Side-chain swaps in an antibody against HicB

The antibody covered a mixed surface on the bacterial protein HicB: β-strands with exposed backbone, nearby loops carrying acidic and basic residues, and a helix with a hydrophobic flank. Every structure described here, and every gain, loss or tie in binding, was computed rather than measured.

The HicB sequence: MNDMMQYKDYFGSIHYNDEDKIFYGQVEYIRSLISFEGEDVVSLRASFEEAIDDYLALCEEKGIEPEKPFKGSFNVRVGSQLHRQAALFAQRRGMNLNKLVTDALERYLKAESLENV

The starting antibody variable domains: VH: QVQLQQSGPRLVRPSQTLSLTCAISGDSKRSPRIYWSWIRQSPSRGLEWLGRTNFRFPGENDYAVSVKSRITVNPDTSRNQFTLQLNSVTPEDTALYYCARALLSGPVAEGATFDYWGQGTLVTVSS VL: QSALTQPASVSGSPGQSITISCTGTSSVDLGIYDVNWYQQHPDKAPKVLLYETNKRASGVSSRFSGSKSGNTASLTISGLQAEDQADYHCSSLDDDNLAVFGGGTKLTVL

Folding the sequences together gives this model.
Amino acid sequence: MNDMMQYKDYFGSIHYNDEDKIFYGQVEYIRSLISFEGEDVVSLRASFEEAIDDYLALCEEKGIEPEKPFKGSFNVRVGSQLHRQAALFAQRRGMNLNKLVTDALERYLKAESLENV
Amino acid sequence: QVQLQQSGPRLVRPSQTLSLTCAISGDSKRSPRIYWSWIRQSPSRGLEWLGRTNFRFPGENDYAVSVKSRITVNPDTSRNQFTLQLNSVTPEDTALYYCARALLSGPVAEGATFDYWGQGTLVTVSS
Amino acid sequence: QSALTQPASVSGSPGQSITISCTGTSSVDLGIYDVNWYQQHPDKAPKVLLYETNKRASGVSSRFSGSKSGNTASLTISGLQAEDQADYHCSSLDDDNLAVFGGGTKLTVL
Repeated sequence: MNDMMQYKDYFGSIHYNDEDKIFYGQVEYIRSLISFEGEDVVSLRASFEEAIDDYLALCEEKGIEPEKPFKGSFNVRVGSQLHRQAALFAQRRGMNLNKLVTDALERYLKAESLENV
Repeated sequence: QVQLQQSGPRLVRPSQTLSLTCAISGDSKRSPRIYWSWIRQSPSRGLEWLGRTNFRFPGENDYAVSVKSRITVNPDTSRNQFTLQLNSVTPEDTALYYCARALLSGPVAEGATFDYWGQGTLVTVSS
Repeated sequence: QSALTQPASVSGSPGQSITISCTGTSSVDLGIYDVNWYQQHPDKAPKVLLYETNKRASGVSSRFSGSKSGNTASLTISGLQAEDQADYHCSSLDDDNLAVFGGGTKLTVL
């Protein structure tokens, strides 16, 4: 149920609170706490984009690297048998394990629908 | 002005659940930048932040690693209050417990300012 | 939990200036995150003195000032007065955006 706004590779959630008659949200998939609100669709998106631009400007001012969602690195546990099979296969083909896993994920995702993940 | 009024038992036996309530009164607006926290203080550990909730995102609570397995902070929008439950207490949980409002500045959190505090509740865990 | 390191105690005479330090540890980078300062008198809840490293809370005397250099924040109290005798706490966020406090500093006015 997760249509999200996107801006400069960041994702913003969308919620409504009827008591205050306000739309609001936060930037997802990063540790930083970045939130925004607006009274309608136009102002909500403007607030989201402004929050991202303010975050990026603040990172530049402080000399720090902005956090990005989905850095391309994650941990999984696949069991020792599959791990060994993958490692030996990669070694036999002269490729590293990261490349093998990347290829496998690409093939699986291409073959499947991602609409509800 | 915002006022935080704490209530709950002051003596809890080991292995039981410590439960405290913080009632919010005054000009308390609901903003995604306002968090409601529990903080405790003991002579050996000083001030120790325990966890927080946000009325806009009630399912996204954060808890200190030291208590994460035993703590729940519950928002209650209808009563304008929030609660602390700390399970399986030991004498090391004896402390002065505070609730506090945390205000994040701007849309990007560089810090959290605890600008309003409850009166404090001294909880003793003893048999 | 990360810790912020503060001296356990500091003392000074009326009229003097004193400085209380707050230094980040392995999980708290004060070059990135702001520092807040709280004053706590006996038997009372903490009260915010400074937020965003150097901004004074409403009603706080200009004798209180804050600064930050590298991974160390400083609270400076000039023109020390007897009522400044209290505990002082710094706080910030760790790299998971969880709040952390320093161990506290007891200021004694001699």

Residues were numbered sequentially along each chain, without an antibody scheme. In the starting model, heavy Pro107 and Ala109 in the CDR-H3 loop paired backbone to backbone with HicB Ser35 and Leu33. CDR-H2 lay around HicB Tyr24, and the light chain reached HicB Arg31 and Ile64. Each variant was built on, and compared with, the best design so far, called the parent.

Following heavy p.Tyr35Leu and heavy p.Glu110Met, predicted binding was greatly enhanced, and this variant became the parent. In CDR-H1, Tyr35 had only grazed HicB Leu33, and the leucine made no lasting contact. In CDR-H3, Glu110 had rested against HicB Leu58, while methionine reached both Leu58 and Lys62. A flexible, nonpolar side chain plausibly suited that helix better than a carboxylate, but neither swap was tested alone, so neither could take the credit.

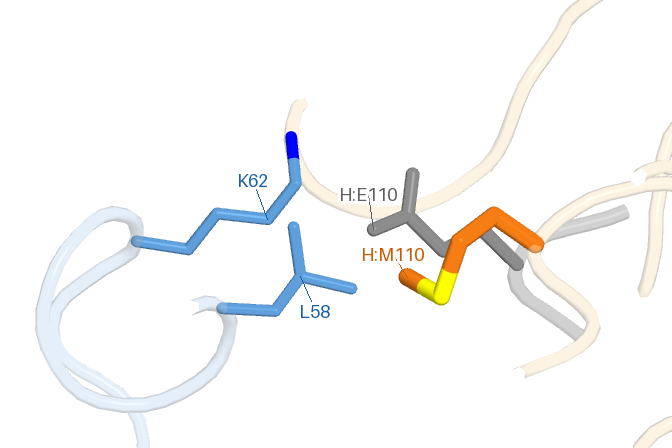
Heavy p.Glu110Met beside HicB Leu58 and Lys62, with the old side chain gray, the new one orange and the target residues blue. Throughout, dashed lines are the polar contacts of just the one model drawn; only those that persist from model to model count as bonds in the text.

With heavy p.Phe57Tyr, the predicted result was a loss of binding, so the parent stayed. This CDR-H2 phenylalanine had lain against HicB His15, Tyr24, Gly25 and Gln26. Tyrosine instead met Tyr24, Ser35 and Glu37, hydrogen-bonding to the last, while heavy Pro32 lost its hold on those same residues. The added hydroxyl seemed to favor a different pose at the expense of existing packing.

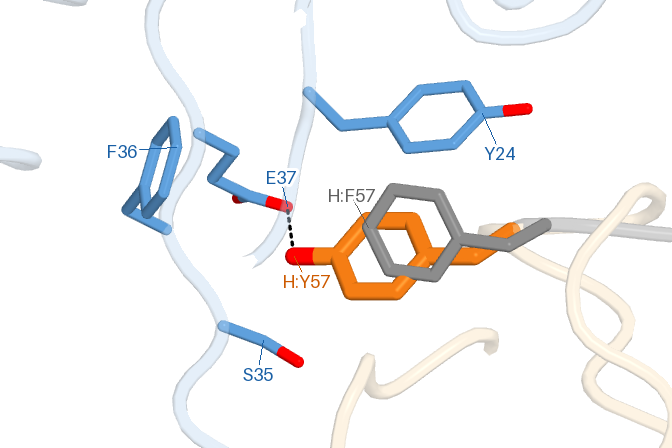
Heavy p.Phe57Tyr near HicB Tyr24, Ser35, Phe36 and Glu37, with the old binder laid onto the new pose.

The heavy p.Pro32Tyr variant's modelled grip was looser than the parent's. Proline in CDR-H1 had touched HicB Tyr24, Ser35 and Glu37, and tyrosine kept only Ser35 and Glu37. Other contacts slipped too, including heavy Phe57 with HicB His15 and heavy Glu60 with HicB Gln26, suggesting that the large ring disturbed the surrounding fit.

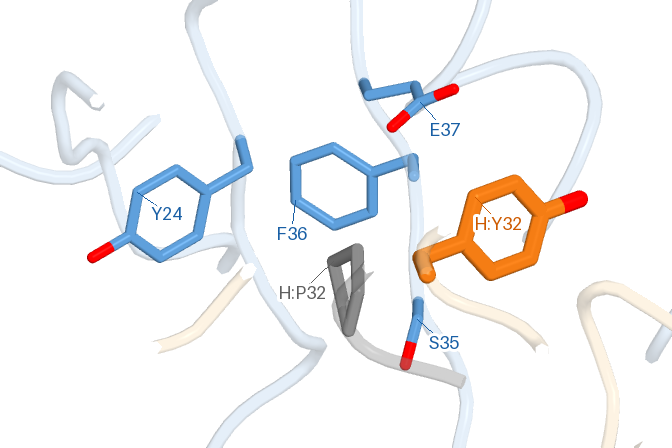
Heavy p.Pro32Tyr beside HicB Tyr24, Ser35, Phe36 and Glu37.

After heavy p.Pro32Ile, computed binding was enhanced, and the swap was carried forward. Isoleucine preserved proline's contacts and added HicB Phe36. Meanwhile, heavy Arg56 traded a salt bridge with HicB Glu37 for packing against Asn17. A compact, branched hydrophobic side chain apparently filled this spot on the strands without crowding it.

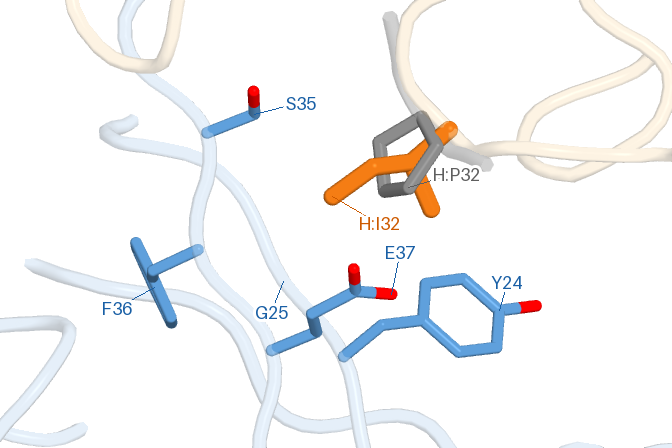
Heavy p.Pro32Ile among HicB Tyr24, Gly25, Ser35, Phe36 and Glu37.

When the binder took on heavy p.Ile32Leu and heavy p.Leu104His, the prediction was a loss of binding, and both were dropped. Leucine at heavy 32 no longer reached HicB Phe36, and the more polar histidine in CDR-H3 only brushed HicB Leu33, where Leu104 had sat firmly. Either loss of packing could have been responsible.

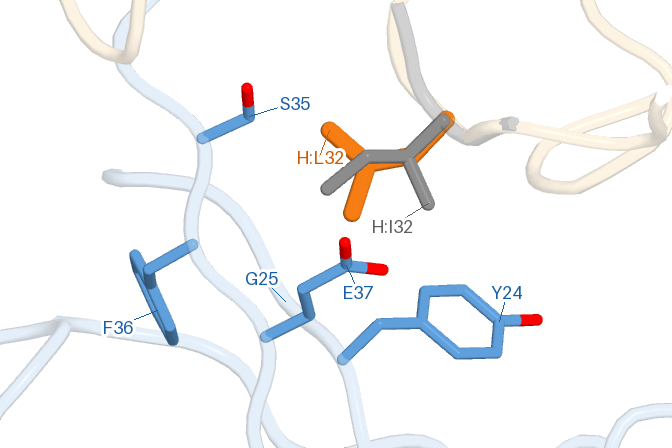
Heavy p.Ile32Leu among HicB Tyr24, Gly25, Ser35, Phe36 and Glu37.

The heavy p.Phe57Asn variant's predicted grip was about as tight as before, which left the parent in place. Asparagine gave up the ring's contacts with HicB His15, Gly25 and Gln26, but stayed against Tyr24 and hydrogen-bonded to it. Heavy Arg30 also gained salt bridges to HicB Glu19 and Asp20. Polar gains may have offset the lost packing, so a ring did not appear essential here.

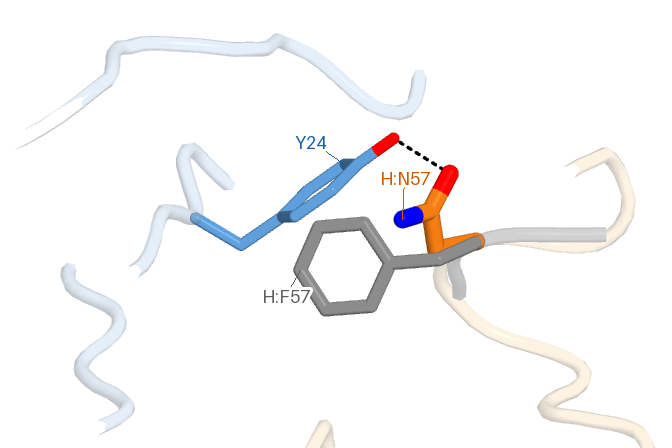
Heavy p.Phe57Asn beside HicB Tyr24, with the old binder laid onto the new pose.

Following heavy p.Arg56Glu, modelled binding was essentially unaltered, and the swap was not kept. Reversing this CDR-H2 charge removed a salt bridge to HicB Asp20 and contact with Asn17, but the packing and backbone hydrogen bond with Tyr24 survived. Either the bridge was worth little, or a new one between heavy Arg30 and HicB Glu19 compensated.

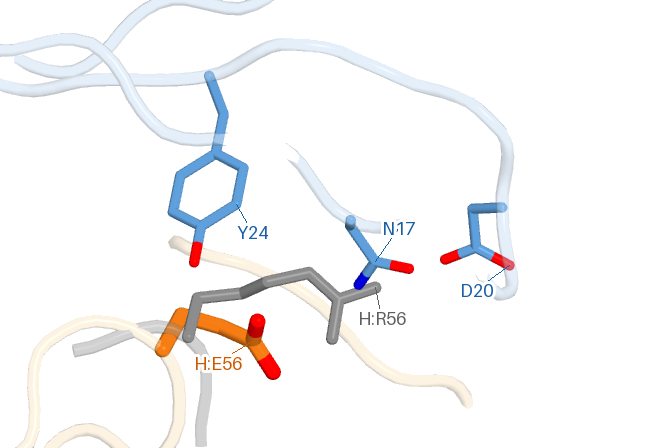
Heavy p.Arg56Glu beside HicB Asn17, Asp20 and Tyr24.

With heavy p.Val108Leu and light p.Asn97Asp, the computed result was a large loss of binding, and the pair was discarded. Val108 in CDR-H3 had nestled against HicB Ile34, Asp54 and Tyr55, and Asn97 in CDR-L3 against HicB Ser32 and Leu33. The variant could not be placed reliably on the target, so its contacts were unknown. Crowding by leucine and the cost of burying a new charge were both possible causes.

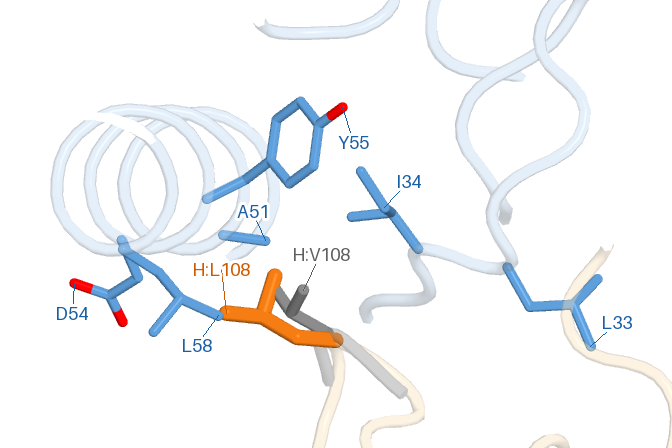
Heavy p.Val108Leu with HicB Leu33, Ile34, Ala51, Asp54, Tyr55 and Leu58.

The light p.Ile32Glu variant's grip was predicted to be looser, so isoleucine stayed. Both side chains at this CDR-L1 position touched HicB Ile64, but with glutamate, light Gly31 lost its backbone hydrogen bond to HicB Lys62. A carboxylate was probably a poor partner for the nonpolar Ile64, even with a lysine nearby.

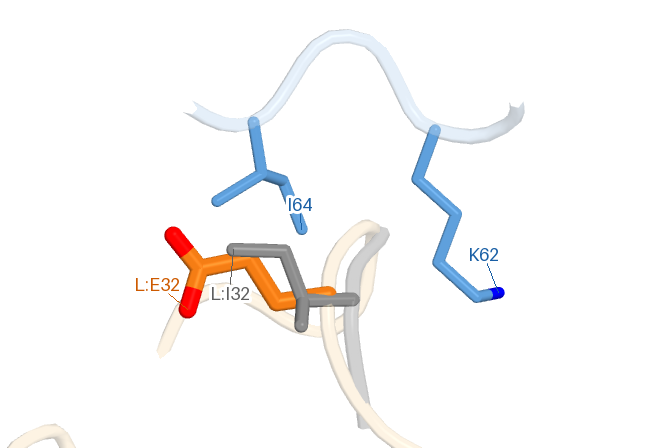
Light p.Ile32Glu beside HicB Lys62 and Ile64.

After heavy p.Ile32Met, predicted binding was reduced, and the parent was retained. Methionine met HicB Tyr24, Ser35, Phe36 and Glu37 just as isoleucine had, so the local contacts did not explain the drop. Farther away, heavy Arg56 let go of HicB Asn17, and light Gly31 of HicB Lys62. The stiffer isoleucine may simply have cost less to hold in place.

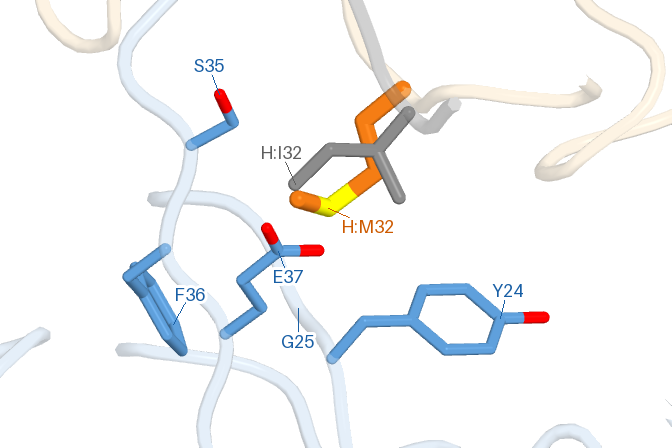
Heavy p.Ile32Met among HicB Tyr24, Gly25, Ser35, Phe36 and Glu37.

Giving the binder light p.Ile32Leu and light p.Asn97Gly brought a modelled loss of binding, and neither was kept. Leucine maintained the contact with HicB Ile64, whereas glycine surrendered asparagine's packing against HicB Ser32 and Leu33 and only skimmed Arg31. Light Lys68 also came near the like-charged HicB Lys62. The missing side chain was a reasonable suspect, though the pairing left the cause open.

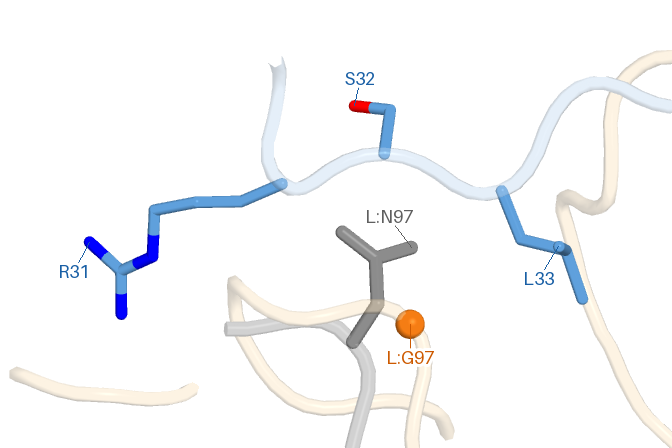
Light p.Asn97Gly beside HicB Arg31, Ser32 and Leu33.

The heavy p.Arg30Tyr variant's computed grip was hardly tighter or looser, and arginine remained. In the parent, this CDR-H1 residue had only grazed HicB Glu19, and tyrosine did no more with Asp20. Such marginal contact presumably left little to gain or lose.

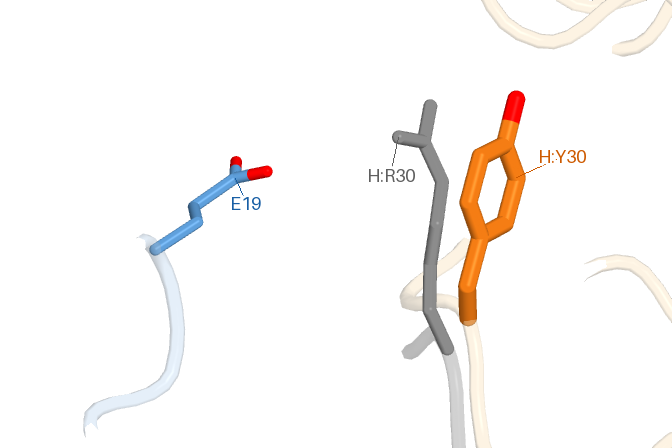
Heavy p.Arg30Tyr near HicB Glu19.

Following heavy p.Arg56Tyr, predicted binding was enhanced, making this variant the parent. Tyrosine kept arginine's contacts with HicB Asn17 and Tyr24, including the backbone hydrogen bond, and replaced the Asp20 salt bridge with packing and a hydrogen bond. Heavy Arg30 now formed salt bridges to HicB Glu19 and Asp20, although heavy Ile32 lost touch with HicB Ser35. Since Arg30 had made those bridges in earlier variants without a net gain, the ring and its hydroxyl were the likelier explanation.

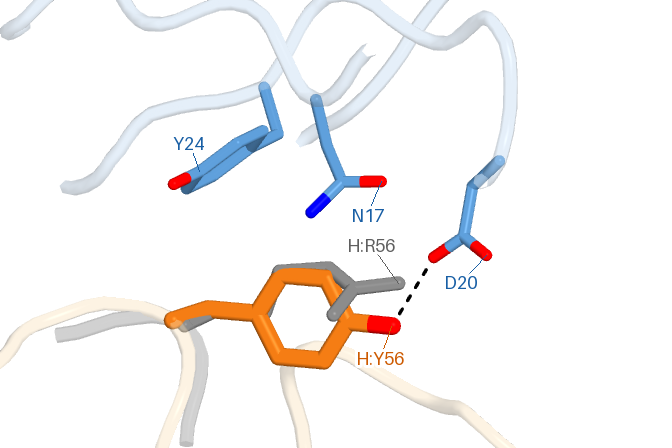
Heavy p.Arg56Tyr beside HicB Asn17, Asp20 and Tyr24.

With heavy p.Glu60Arg and light p.Ile32Phe, the prediction was no real change in binding, and the parent stood. Glu60 in CDR-H2 had hydrogen-bonded to HicB Gln26 while lying near the like-charged Glu28. Arginine bonded instead to the backbone of HicB Ile30, Arg31 and Ser32. Phenylalanine spread beyond HicB Ile64 to Leu58, Cys59 and Lys62. However, heavy Val108 lost HicB Ile34 and light Asn97 lost HicB Leu33, perhaps cancelling those gains.

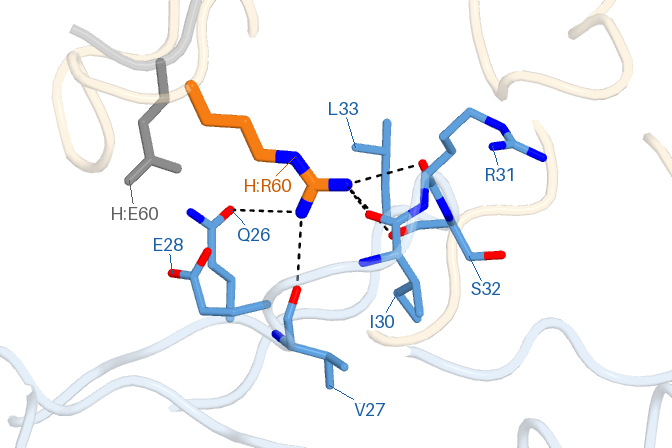
Heavy p.Glu60Arg beside the HicB stretch from Gln26 to Leu33.

The light p.Gly31Tyr variant's modelled grip was much the same as before, so glycine stayed in CDR-L1. The backbone hydrogen bond to HicB Lys62 persisted, and the new ring leaned on that lysine. Packing against such a flexible side chain may have offered little.

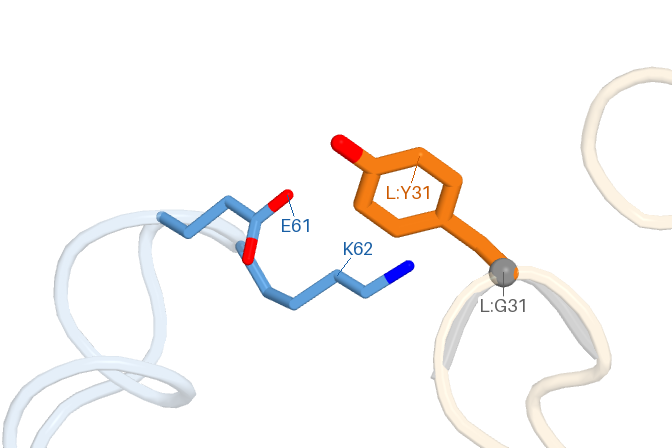
Light p.Gly31Tyr beside HicB Glu61 and Lys62.

After light p.Asp96Gln, computed binding was about unaltered, and the swap was set aside. The CDR-L3 salt bridge to HicB Arg31 gave way to a backbone hydrogen bond. Heavy Asp62 picked up a salt bridge to the same arginine, which may have made up the difference, although the positive heavy Arg52 also drew close to it.

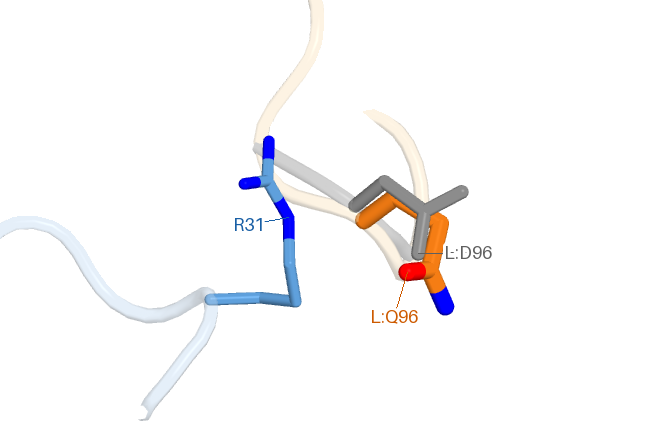
Light p.Asp96Gln beside HicB Arg31.

When the binder took on light p.Leu98Tyr, the predicted result was no appreciable change in binding, and leucine was kept. Neither side chain at this CDR-L3 position made sustained contact with HicB, which fitted the neutral outcome.

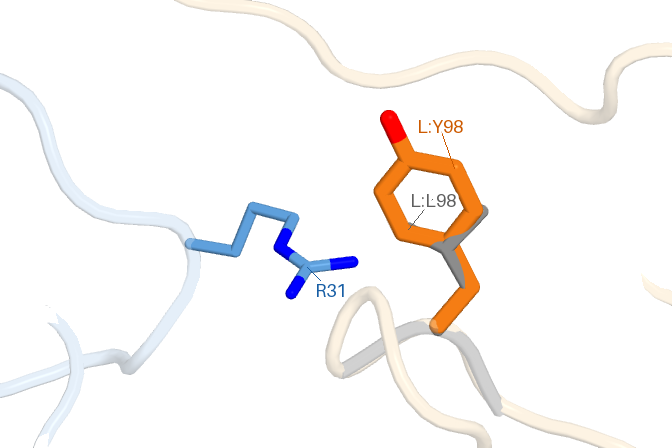
Light p.Leu98Tyr with HicB Arg31.

The best design overall was the heavy p.Arg56Tyr variant, which also carried heavy p.Pro32Ile, p.Tyr35Leu and p.Glu110Met, with the light chain unchanged. It was predicted to bind far better than the start, and its interface was modelled with confidence.

Its sequence: VH: QVQLQQSGPRLVRPSQTLSLTCAISGDSKRSIRILWSWIRQSPSRGLEWLGRTNFYFPGENDYAVSVKSRITVNPDTSRNQFTLQLNSVTPEDTALYYCARALLSGPVAMGATFDYWGQGTLVTVSS VL: QSALTQPASVSGSPGQSITISCTGTSSVDLGIYDVNWYQQHPDKAPKVLLYETNKRASGVSSRFSGSKSGNTASLTISGLQAEDQADYHCSSLDDDNLAVFGGGTKLTVL

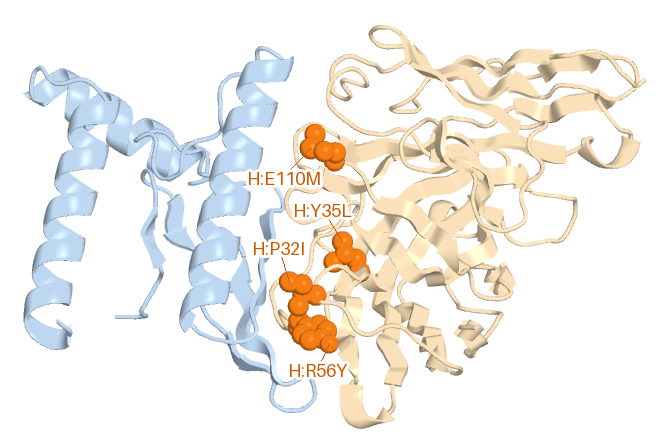
The whole final complex, with HicB pale blue, the binder pale orange and the side chains that differ from the start as orange spheres.

Against HicB, the predictions favored close packing around a backbone anchor. Heavy Pro107 and Ala109 paired with the target strand, supported by hydrophobic heavy Leu104 and Val108. The clearest individual preferences were a compact, β-branched isoleucine at heavy 32 and a tyrosine at heavy 56 that could both pack against and hydrogen-bond to HicB Asp20. Methionine at heavy 110, against the helix, was favored together with leucine at heavy 35. Heavy 57 accepted phenylalanine or asparagine, and light 32 suited a nonpolar residue facing HicB Ile64.

The predictions argued against tyrosine or methionine at heavy 32, tyrosine at heavy 57 and glutamate at light 32. They also suggested caution with heavy Leu104, heavy Val108 and light Asn97, although these were changed only in paired swaps. Individual salt bridges appeared replaceable, and extra aromatic rings at the rim brought no clear predicted benefit.